Student: The target is cathepsin C from Schistosoma mansoni, a cysteine protease of a blood fluke. Its site is mostly loops, with aromatic side chains among scattered charges.

Target sequence: LPLEFDWTSPPDGSRSPVTPIRNQGICGSCYASPSAAALEARIRLVSNFSEQPILSPQTVVDCSPYSEGCNGGFPFLIAGKYGEDFGLPQKIVIPYTGEDTGKCTVSKNCTRYYTTDYSYIGGYYGATNEKLMQLELISNGPFPVGFEVYEDFQFYKEGIYHHTTVQTDHYNFNPFELTNHAVLLVGYGVDKLSGEPYWKVKNSWGVEWGEQGYFRILRGTDECGVESLGVRFDPVL

Starting minibinder, 76 residues: MEEIKKILEELESLDNEKAREFMKELFRKRGKVPPVLPNGSAKIYVILLEEIFKELPPEKQEEFIKDLEEVIKKVR

Here is the predicted structure of the unmutated complex.
């Protein structure tokens, strides 16, 4: 395994399969954005860029029976099951609005991109680990991950994030329940100054947030569960 | 699959707050970050658990069923 790998800037100088940063707005559609982005990237890689769709997270919000619209969902059920059962149409069919009207208006006749062979990385829930995630990333492209979001993450600006131990027992200091956030894992490396290993992650909170829409998070210790919730799939061409 | 179907039907009948508590307790026993949504419905958790179960190797499936049985009794 290489010491570093970054799909946003592939080491061989080849074209990046990673699509632009999205902004989910106030809609809790964080599960849909990385599911779409992962499929966008994997389609580009498998097709050697002969297909370059931009997919529709809004269709997932409006139409998926496997999620809760703006009230959340899981990439395993969207990049996995929904992608397999229904497929994702392109953004031009339903552009992102960030509203949950409760109506699915997408035509059954539009072009859709399907997934197959989805699983949690390692083959089943509980089998995911750092090394298997590195192998999946390099071999097959970016993929969605989930992690537990604590209050201190909302103030992230730069650097390698790790959560303080103050909330390791998950006591109800925050008036909101514990939640998973879903994002797209795109790379990994080691910070040259500190020696800290990290994951490079694409968020969906706009380009102004974090490190130009990305963040880095500690790698190797299942930080906030980030090495437990990785989802893999193959695009169907 | 027949073994868990009755348990998942019971989970689906819970109100959302109890379904959320079910998920927290189930994953607390597994030492993992629970896959919980702030306003998630019992239906979505049933779908998720069914898909998770399908991936598990047989010995882990048996353990999962026992955990489901224990947790549903505590929450109902």

How do they meet?

Tutor: Binder helix 3 lies across target Phe74, Phe76 and Leu77, reaching Tyr124 and Tyr125, while the preceding binder loop passes target Glu68, Glu148 and Asn180. All structures and outcomes here are computed rather than measured, so every verdict on binding is a prediction.

Student: What does the first trial, E51S/E55G/K60E, do to the binder?

Tutor: Predicted affinity falls. On helix 3, Glu51 forms a salt bridge with target Lys81 and a hydrogen bond with Tyr118, while binder Glu55 bonds to the target backbone at Tyr120 and Tyr125. Serine and glycine lose these links, position 60 loosens from target Tyr124, and the binder shifts.

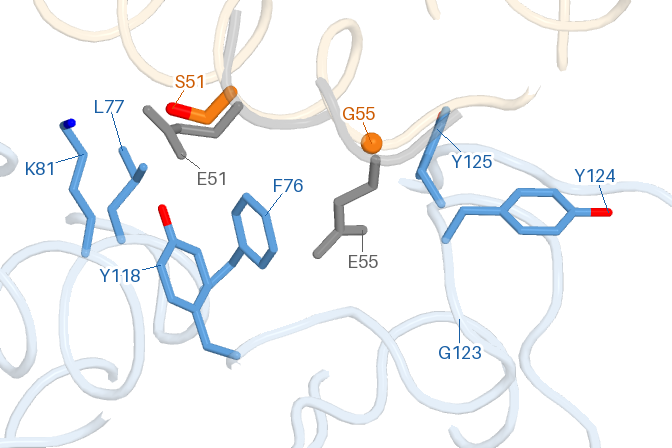
E55G and E51S are shown near target Lys81, Tyr118 and Tyr124, with old side chains gray, new ones orange and target residues blue. Here and below, any dashes link polar atoms that lie close in one sampled model; the text follows the consensus of the predictions, so the two can differ.

Student: And P34Y/L37N/N39T/S41N in the loop?

Tutor: Predicted affinity is about level, so the start remains the running best. Asn37 gives up leucine's contact with target Gly72 through Phe74, but Tyr34 meets target Leu178 and Thr39 hydrogen-bonds to target Glu68. Gains and losses may cancel.

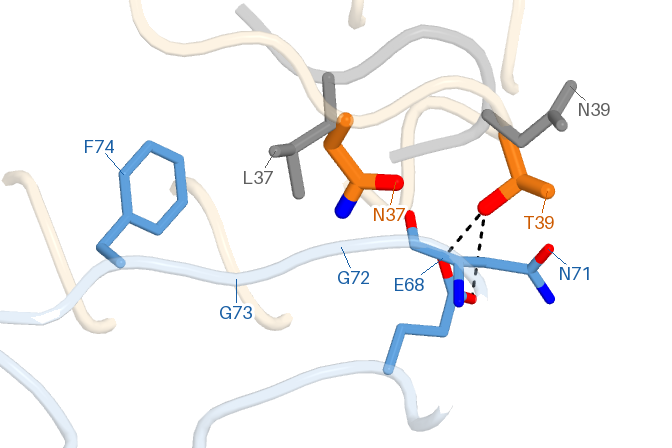
L37N and N39T appear beside target Glu68, Asn71 and Phe74.

Student: What about P35Y/S41Y/E51I?

Tutor: The calculation disfavors it. Tyr35 adds contact with target Phe176, but Tyr41 loses the hydrogen bond to target Glu68. Nonpolar Ile51 touches only target Phe76 and cannot replace glutamate's polar bonds, a plausible part of the cost.

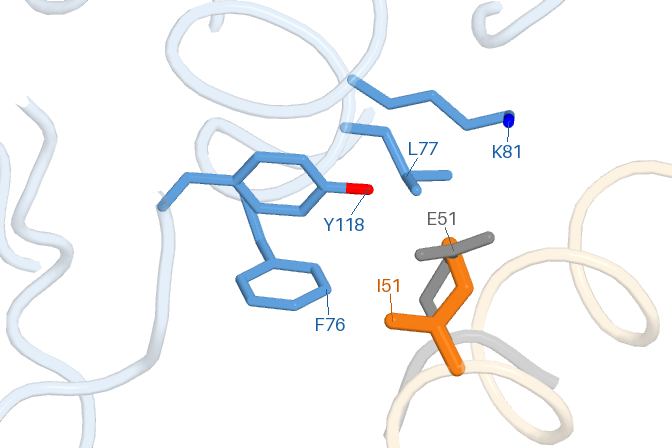
E51I is shown with target Phe76, Lys81 and Tyr118.

Student: How does I7L/P35D/L48F/I65L fare?

Tutor: It roughly ties by the score. On helix 3, Leu48 touches target Phe74 and Leu77; phenylalanine also reaches Phe76, Tyr120 and Tyr125. Asp35 puts a charge against target Phe74 and Leu229, perhaps offsetting that gain. Binder positions 7 and 65 make no lasting target contact.

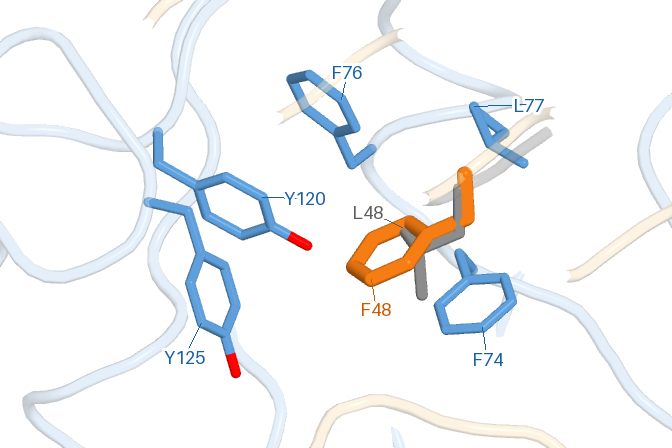
L48F sits among target Phe74, Phe76, Tyr120 and Tyr125.

Student: What happens with R30M/G40L/L48F?

Tutor: Predicted affinity rises slightly, making this the running best. Phe48 again reaches across the target's aromatic cluster. Two positions without lasting contact also engage: Met30 on helix 2 meets target Tyr125, and loop residue Leu40 rests against target Glu68, Gly72 and Phe74. Burying more nonpolar surface probably helps, though no replacement earns the credit alone.

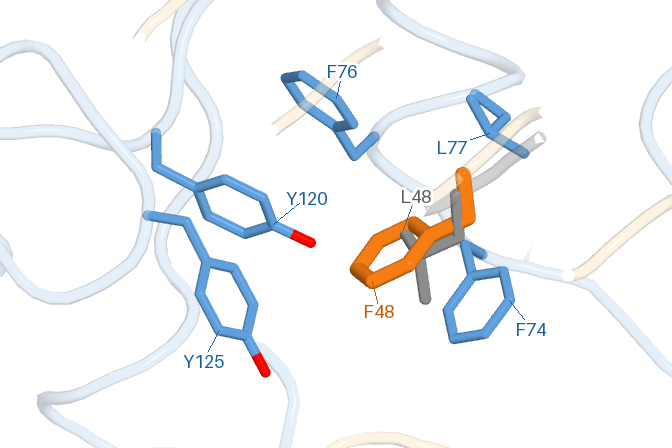
L48F is drawn with target Phe74, Leu77 and Tyr125.

Student: From that design, what does K32L/P35R/E55K do?

Tutor: Predicted affinity hardly moves. Two loosely engaged loop positions find partners, Leu32 at target Tyr125 and Arg35 at target His170 and Phe173. Lys55 trades glutamate's hydrogen bonds for one to the backbone of target Tyr118, and binder Phe27 leaves target Tyr125. Nothing is carried forward.

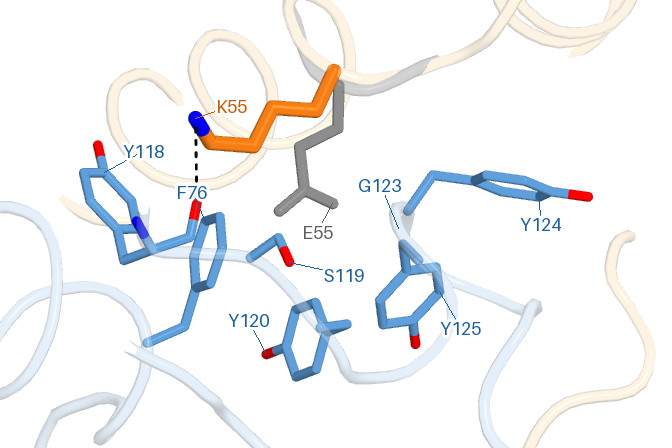
E55K appears near target Tyr118, Tyr120 and Tyr125.

Student: And P35R/L37P/N39G/E55K?

Tutor: The calculation has no clear preference, and the running best stays. Arg35 now forms a salt bridge with target Glu148, Pro37 gains contact with target Phe74, and position 39 remains peripheral. Lys55 makes the same trade as before. The extra loop contacts bring no net predicted gain.

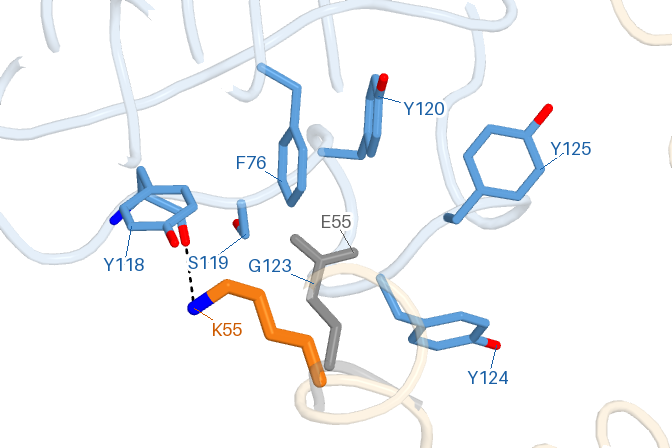
E55K is shown beside target Phe76, Tyr118 and Ser119.

Student: What comes of K24M/L40R/K60M?

Tutor: Predicted affinity is essentially unchanged, so these are not kept. Arg40 only grazes target Glu68, losing leucine's fit against Gly72 and Phe74. Met24 on helix 2 may compensate by reaching target Asn174 and Phe176, while Met60 touches target Tyr124 as lysine does.

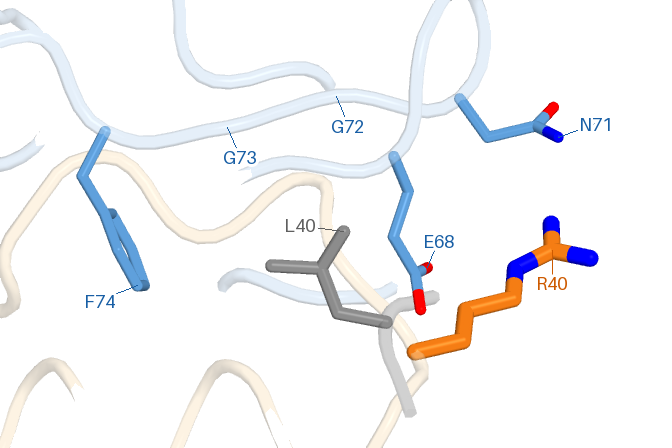
L40R is drawn with target Glu68, Gly72 and Phe74.

Student: How about V33P/P35R/L37P/L56F?

Tutor: Predicted affinity increases, and this becomes the running best. Just past helix 3, Phe56 touches target Tyr124 and Tyr125, where leucine reaches only the former. Arg35 meets target Glu148, although Pro33 loses valine's contacts with target Tyr125 and Leu229, and position 37 still only brushes target Asn180. Aromatic contact and a loop reshaped by relocated prolines could both contribute.

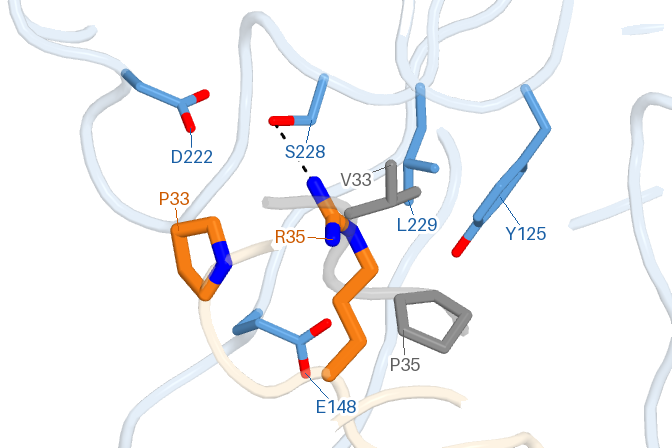
P35R and V33P appear near target Tyr125, Glu148 and Asp222, with the old binder laid onto the new pose.

Student: What does L11F/K32L/S41T do from there?

Tutor: It is slightly superior by the score and becomes the running best. Where Lys32 touches target Gly126, leucine lies against Tyr125, a suitable partner for a nonpolar chain. Thr41 keeps a hydrogen bond to target Glu68 and nestles against it. Phe11 on helix 1 has no lasting target contact. Elsewhere, binder Met23 meets target Phe74, and binder Phe27 and Pro33 meet target Tyr125.

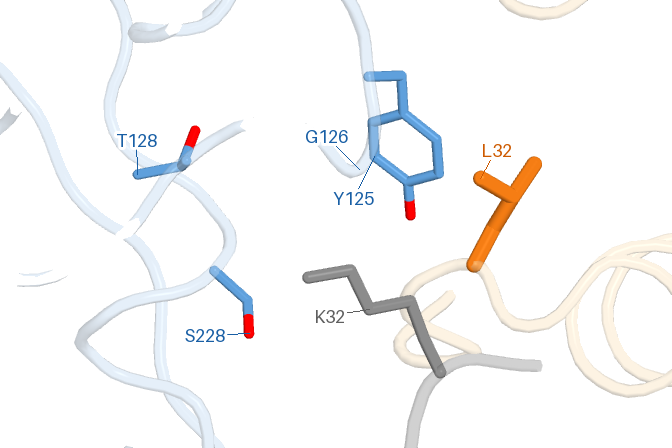
K32L is shown near target Tyr125, Gly126 and Ser228.

Student: And F27K/R35N/E51Y?

Tutor: Predicted affinity falls sharply. In the running best, Arg35 pairs with target Glu148 and Glu51 with target Lys81. Both salt bridges disappear, although Tyr51 still hydrogen-bonds to that lysine. Lys27 also loses most of phenylalanine's contact with target Tyr125. Any of these losses could matter.

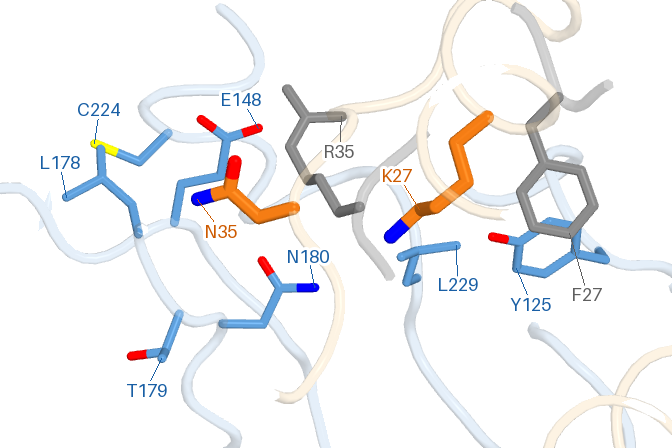
R35N and F27K appear with target Tyr125, Glu148 and Asn180.

Student: What about R35N/I44Y/E55Q?

Tutor: This is predicted to destabilize the complex. Asn35 stays beside target Glu148 but offers no charge. On helix 3, Tyr44 loses isoleucine's contact with target Phe74, and Gln55 bonds to the target backbone at Tyr118 instead of Tyr120 and Tyr125.

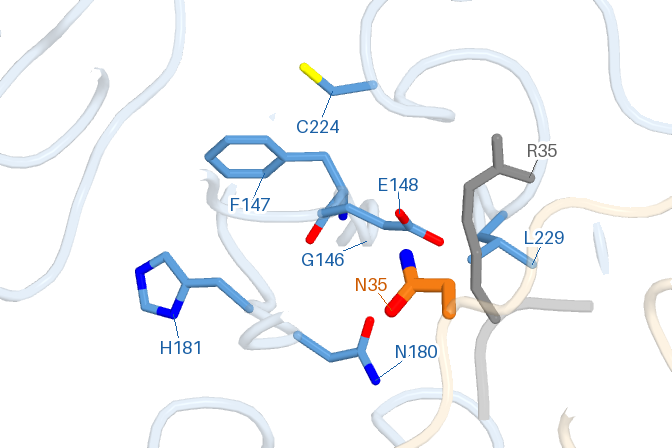
R35N is drawn beside target Phe147, Glu148 and Asn180.

Student: How does R35E/E55K/F56Y compare?

Tutor: It is inferior by the score. Glu35 loses the salt bridge to target Glu148, whose like charge may repel it. Lys55 again switches backbone partners, while Tyr56 keeps the aromatic contacts and adds a hydrogen bond to the backbone of target Tyr125.

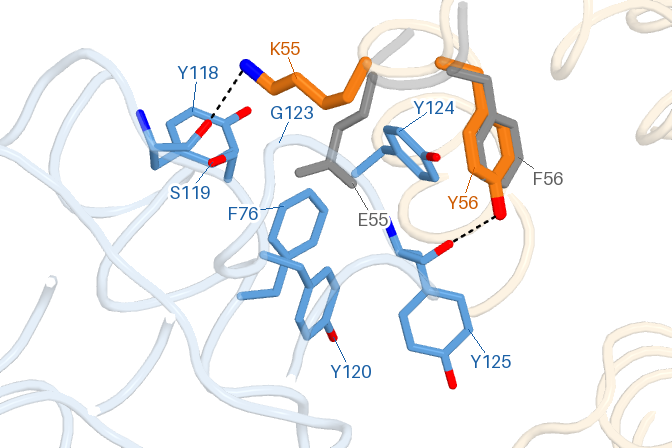
E55K and F56Y are shown near target Tyr118, Tyr124 and Tyr125.

Student: What happens with L32Q/R35Q/T41S?

Tutor: Predicted affinity decreases. Gln35 exchanges the salt bridge for hydrogen bonds to the target backbone at Phe147 and Cys224. Gln32 still touches target Tyr125, though with a more polar chain, and Ser41 still bonds to target Glu68. Binder Met23 and Pro33 also slip from target Phe74 and Tyr125, respectively.

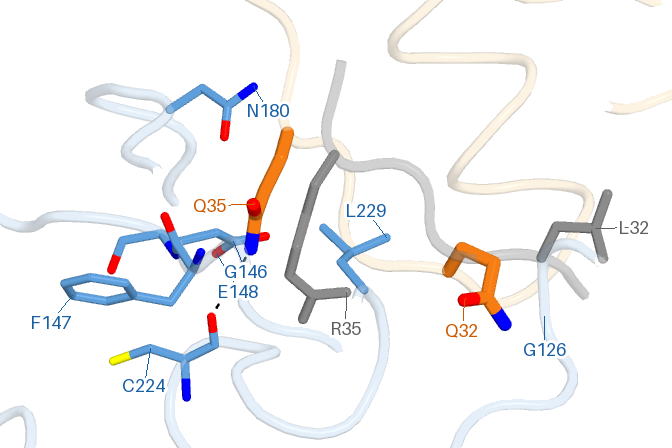
R35Q and L32Q appear near target Gly126, Glu148 and Cys224.

Student: And T41H/E51M/E55S/P57Y?

Tutor: The calculation strongly disfavors it, and the binder shifts. Met51 keeps glutamate's neighbors, target Phe76, Leu77 and Lys81, but none of its polar bonds. Ser55 retains only contact with target Tyr124. His41 and Tyr57 preserve their predecessors' partners, so suspicion falls on the lost glutamates, as in the first trial.

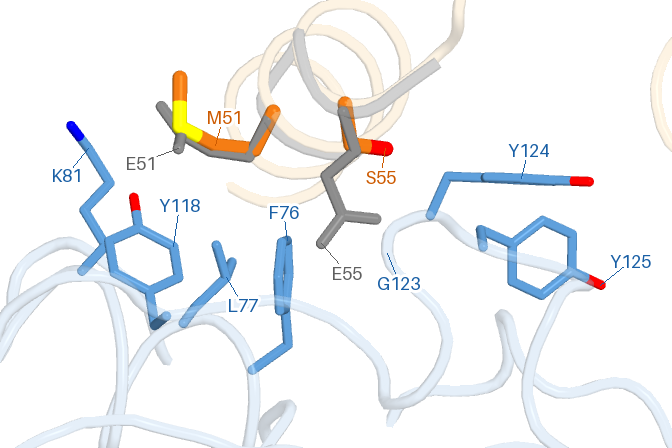
E51M and E55S are drawn with target Phe76, Lys81 and Tyr124.

Student: What does F27M/L32M/E55K give?

Tutor: Predicted affinity falls. Met27 only skims target Tyr125, where phenylalanine makes firm contact, and binder Pro33 loses its backbone bond there. Met32 adds target Gly126 and Ser228, while Lys55 turns to target Tyr118. Because E55K also appears in level trials, the disturbed fit around target Tyr125 may share the blame.

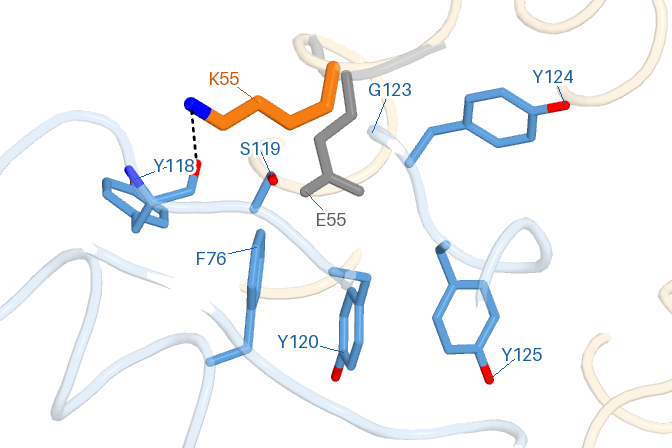
E55K is shown with target Tyr118, Tyr124 and Tyr125.

Student: How about L32K/I44N/P57I?

Tutor: It is predicted to destabilize the complex greatly. Ile44 spans target Tyr66, Ser67, Glu68 and Phe74, whereas polar asparagine touches only Glu68. Ile57 loses proline's contact with target Tyr124. Lys32 gains hydrogen bonds to target Ser228, apparently too little to offset losses at both ends of helix 3.

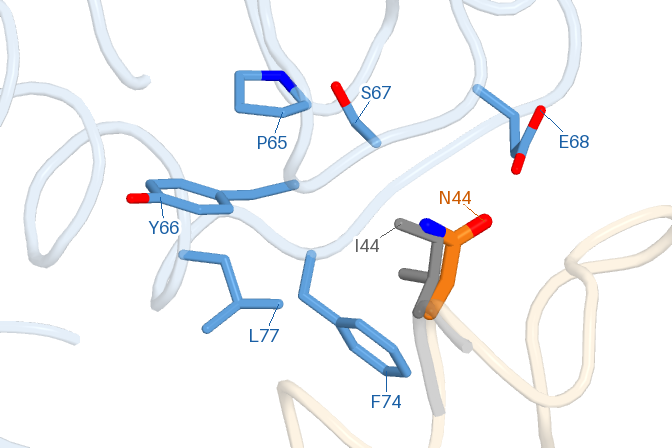
I44N appears beside target Tyr66, Glu68 and Phe74.

Student: What about R35Q/T41S/E55K/F56Y?

Tutor: Predicted affinity holds about steady, and the running best stays. Gln35 replaces the salt bridge with a hydrogen bond to target Glu148, and Ser41 still bonds to target Glu68. Tyr56 bonds to the backbone of target Tyr125, which Lys55 abandons. Comparison with R35E/E55K/F56Y suggests that position 35 tolerates a neutral donor better than an acid, though position 41 differs too.

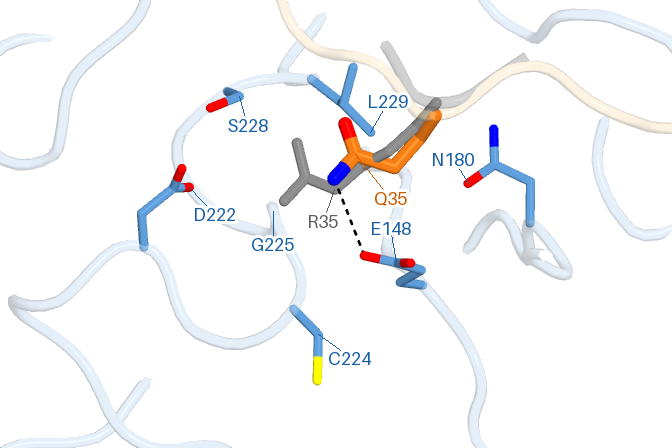
R35Q is drawn near target Glu148, Asn180 and Leu229.

Student: And M23F/N39I/F48I/K60L?

Tutor: It is far inferior by the score. Ile48 keeps target Phe74, Phe76 and Leu77 but no longer reaches Tyr120 or Tyr125. Phe23 touches target Phe74 more lightly than methionine does. Ile39 meets target Asn71 and Leu60 keeps target Tyr124. The missing ring at 48 may contribute, but its separate effect is unknown.

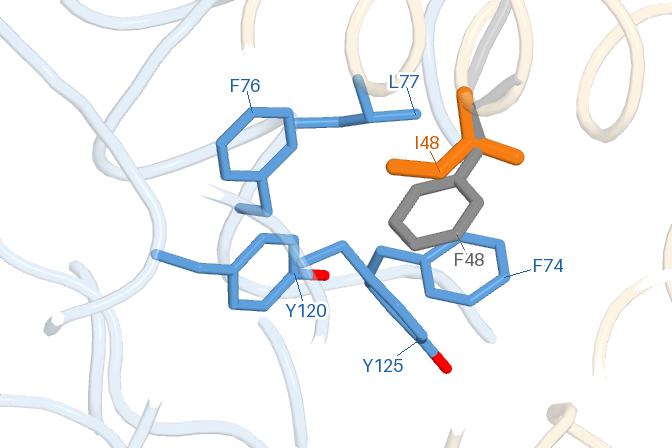
F48I is shown among target Phe74, Phe76, Tyr120 and Tyr125.

Student: Which design is best overall?

Tutor: The one combining R30M/G40L/L48F, V33P/P35R/L37P/L56F and L11F/K32L/S41T. Its predicted affinity is far above the start's, and its interface is modeled with confidence.

Final sequence: MEEIKKILEEFESLDNEKAREFMKELFRKMGLPPRVPPNLTAKIYVIFLEEIFKEFPPEKQEEFIKDLEEVIKKVR

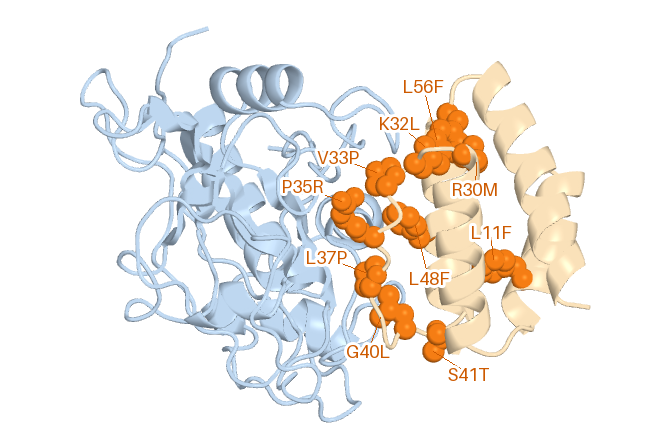
The whole final complex shows the target in pale blue and the binder in pale orange, with side chains that differ from the start as orange spheres.

Student: What does this target want from a binder?

Tutor: The predictions favor a nonpolar helix face with polar anchors, though grouped replacements make each preference an inference. Binder Ile44, Ile47, Phe48 and Ile52 cover the target's aromatic surface from Tyr66 to Tyr125. Binder Glu51 pairs with target Lys81, and every trial replacing it is disfavored. Binder Glu55 bonds to the target backbone, with lysine sometimes tolerated.

Around that helix, they favor an aromatic ring at 56 for target Tyr124 and Tyr125, nonpolar residues at 27, 32 and 33 around target Tyr125, and leucine at 40 over target Phe74. A small hydroxyl side chain at 41 suits target Glu68, and arginine at 35 suits target Glu148.

They argue against removing the charge at 51, placing an acid at 35, shrinking 55 to glycine or serine, making 44 polar, or giving up the rings at 27 and 48.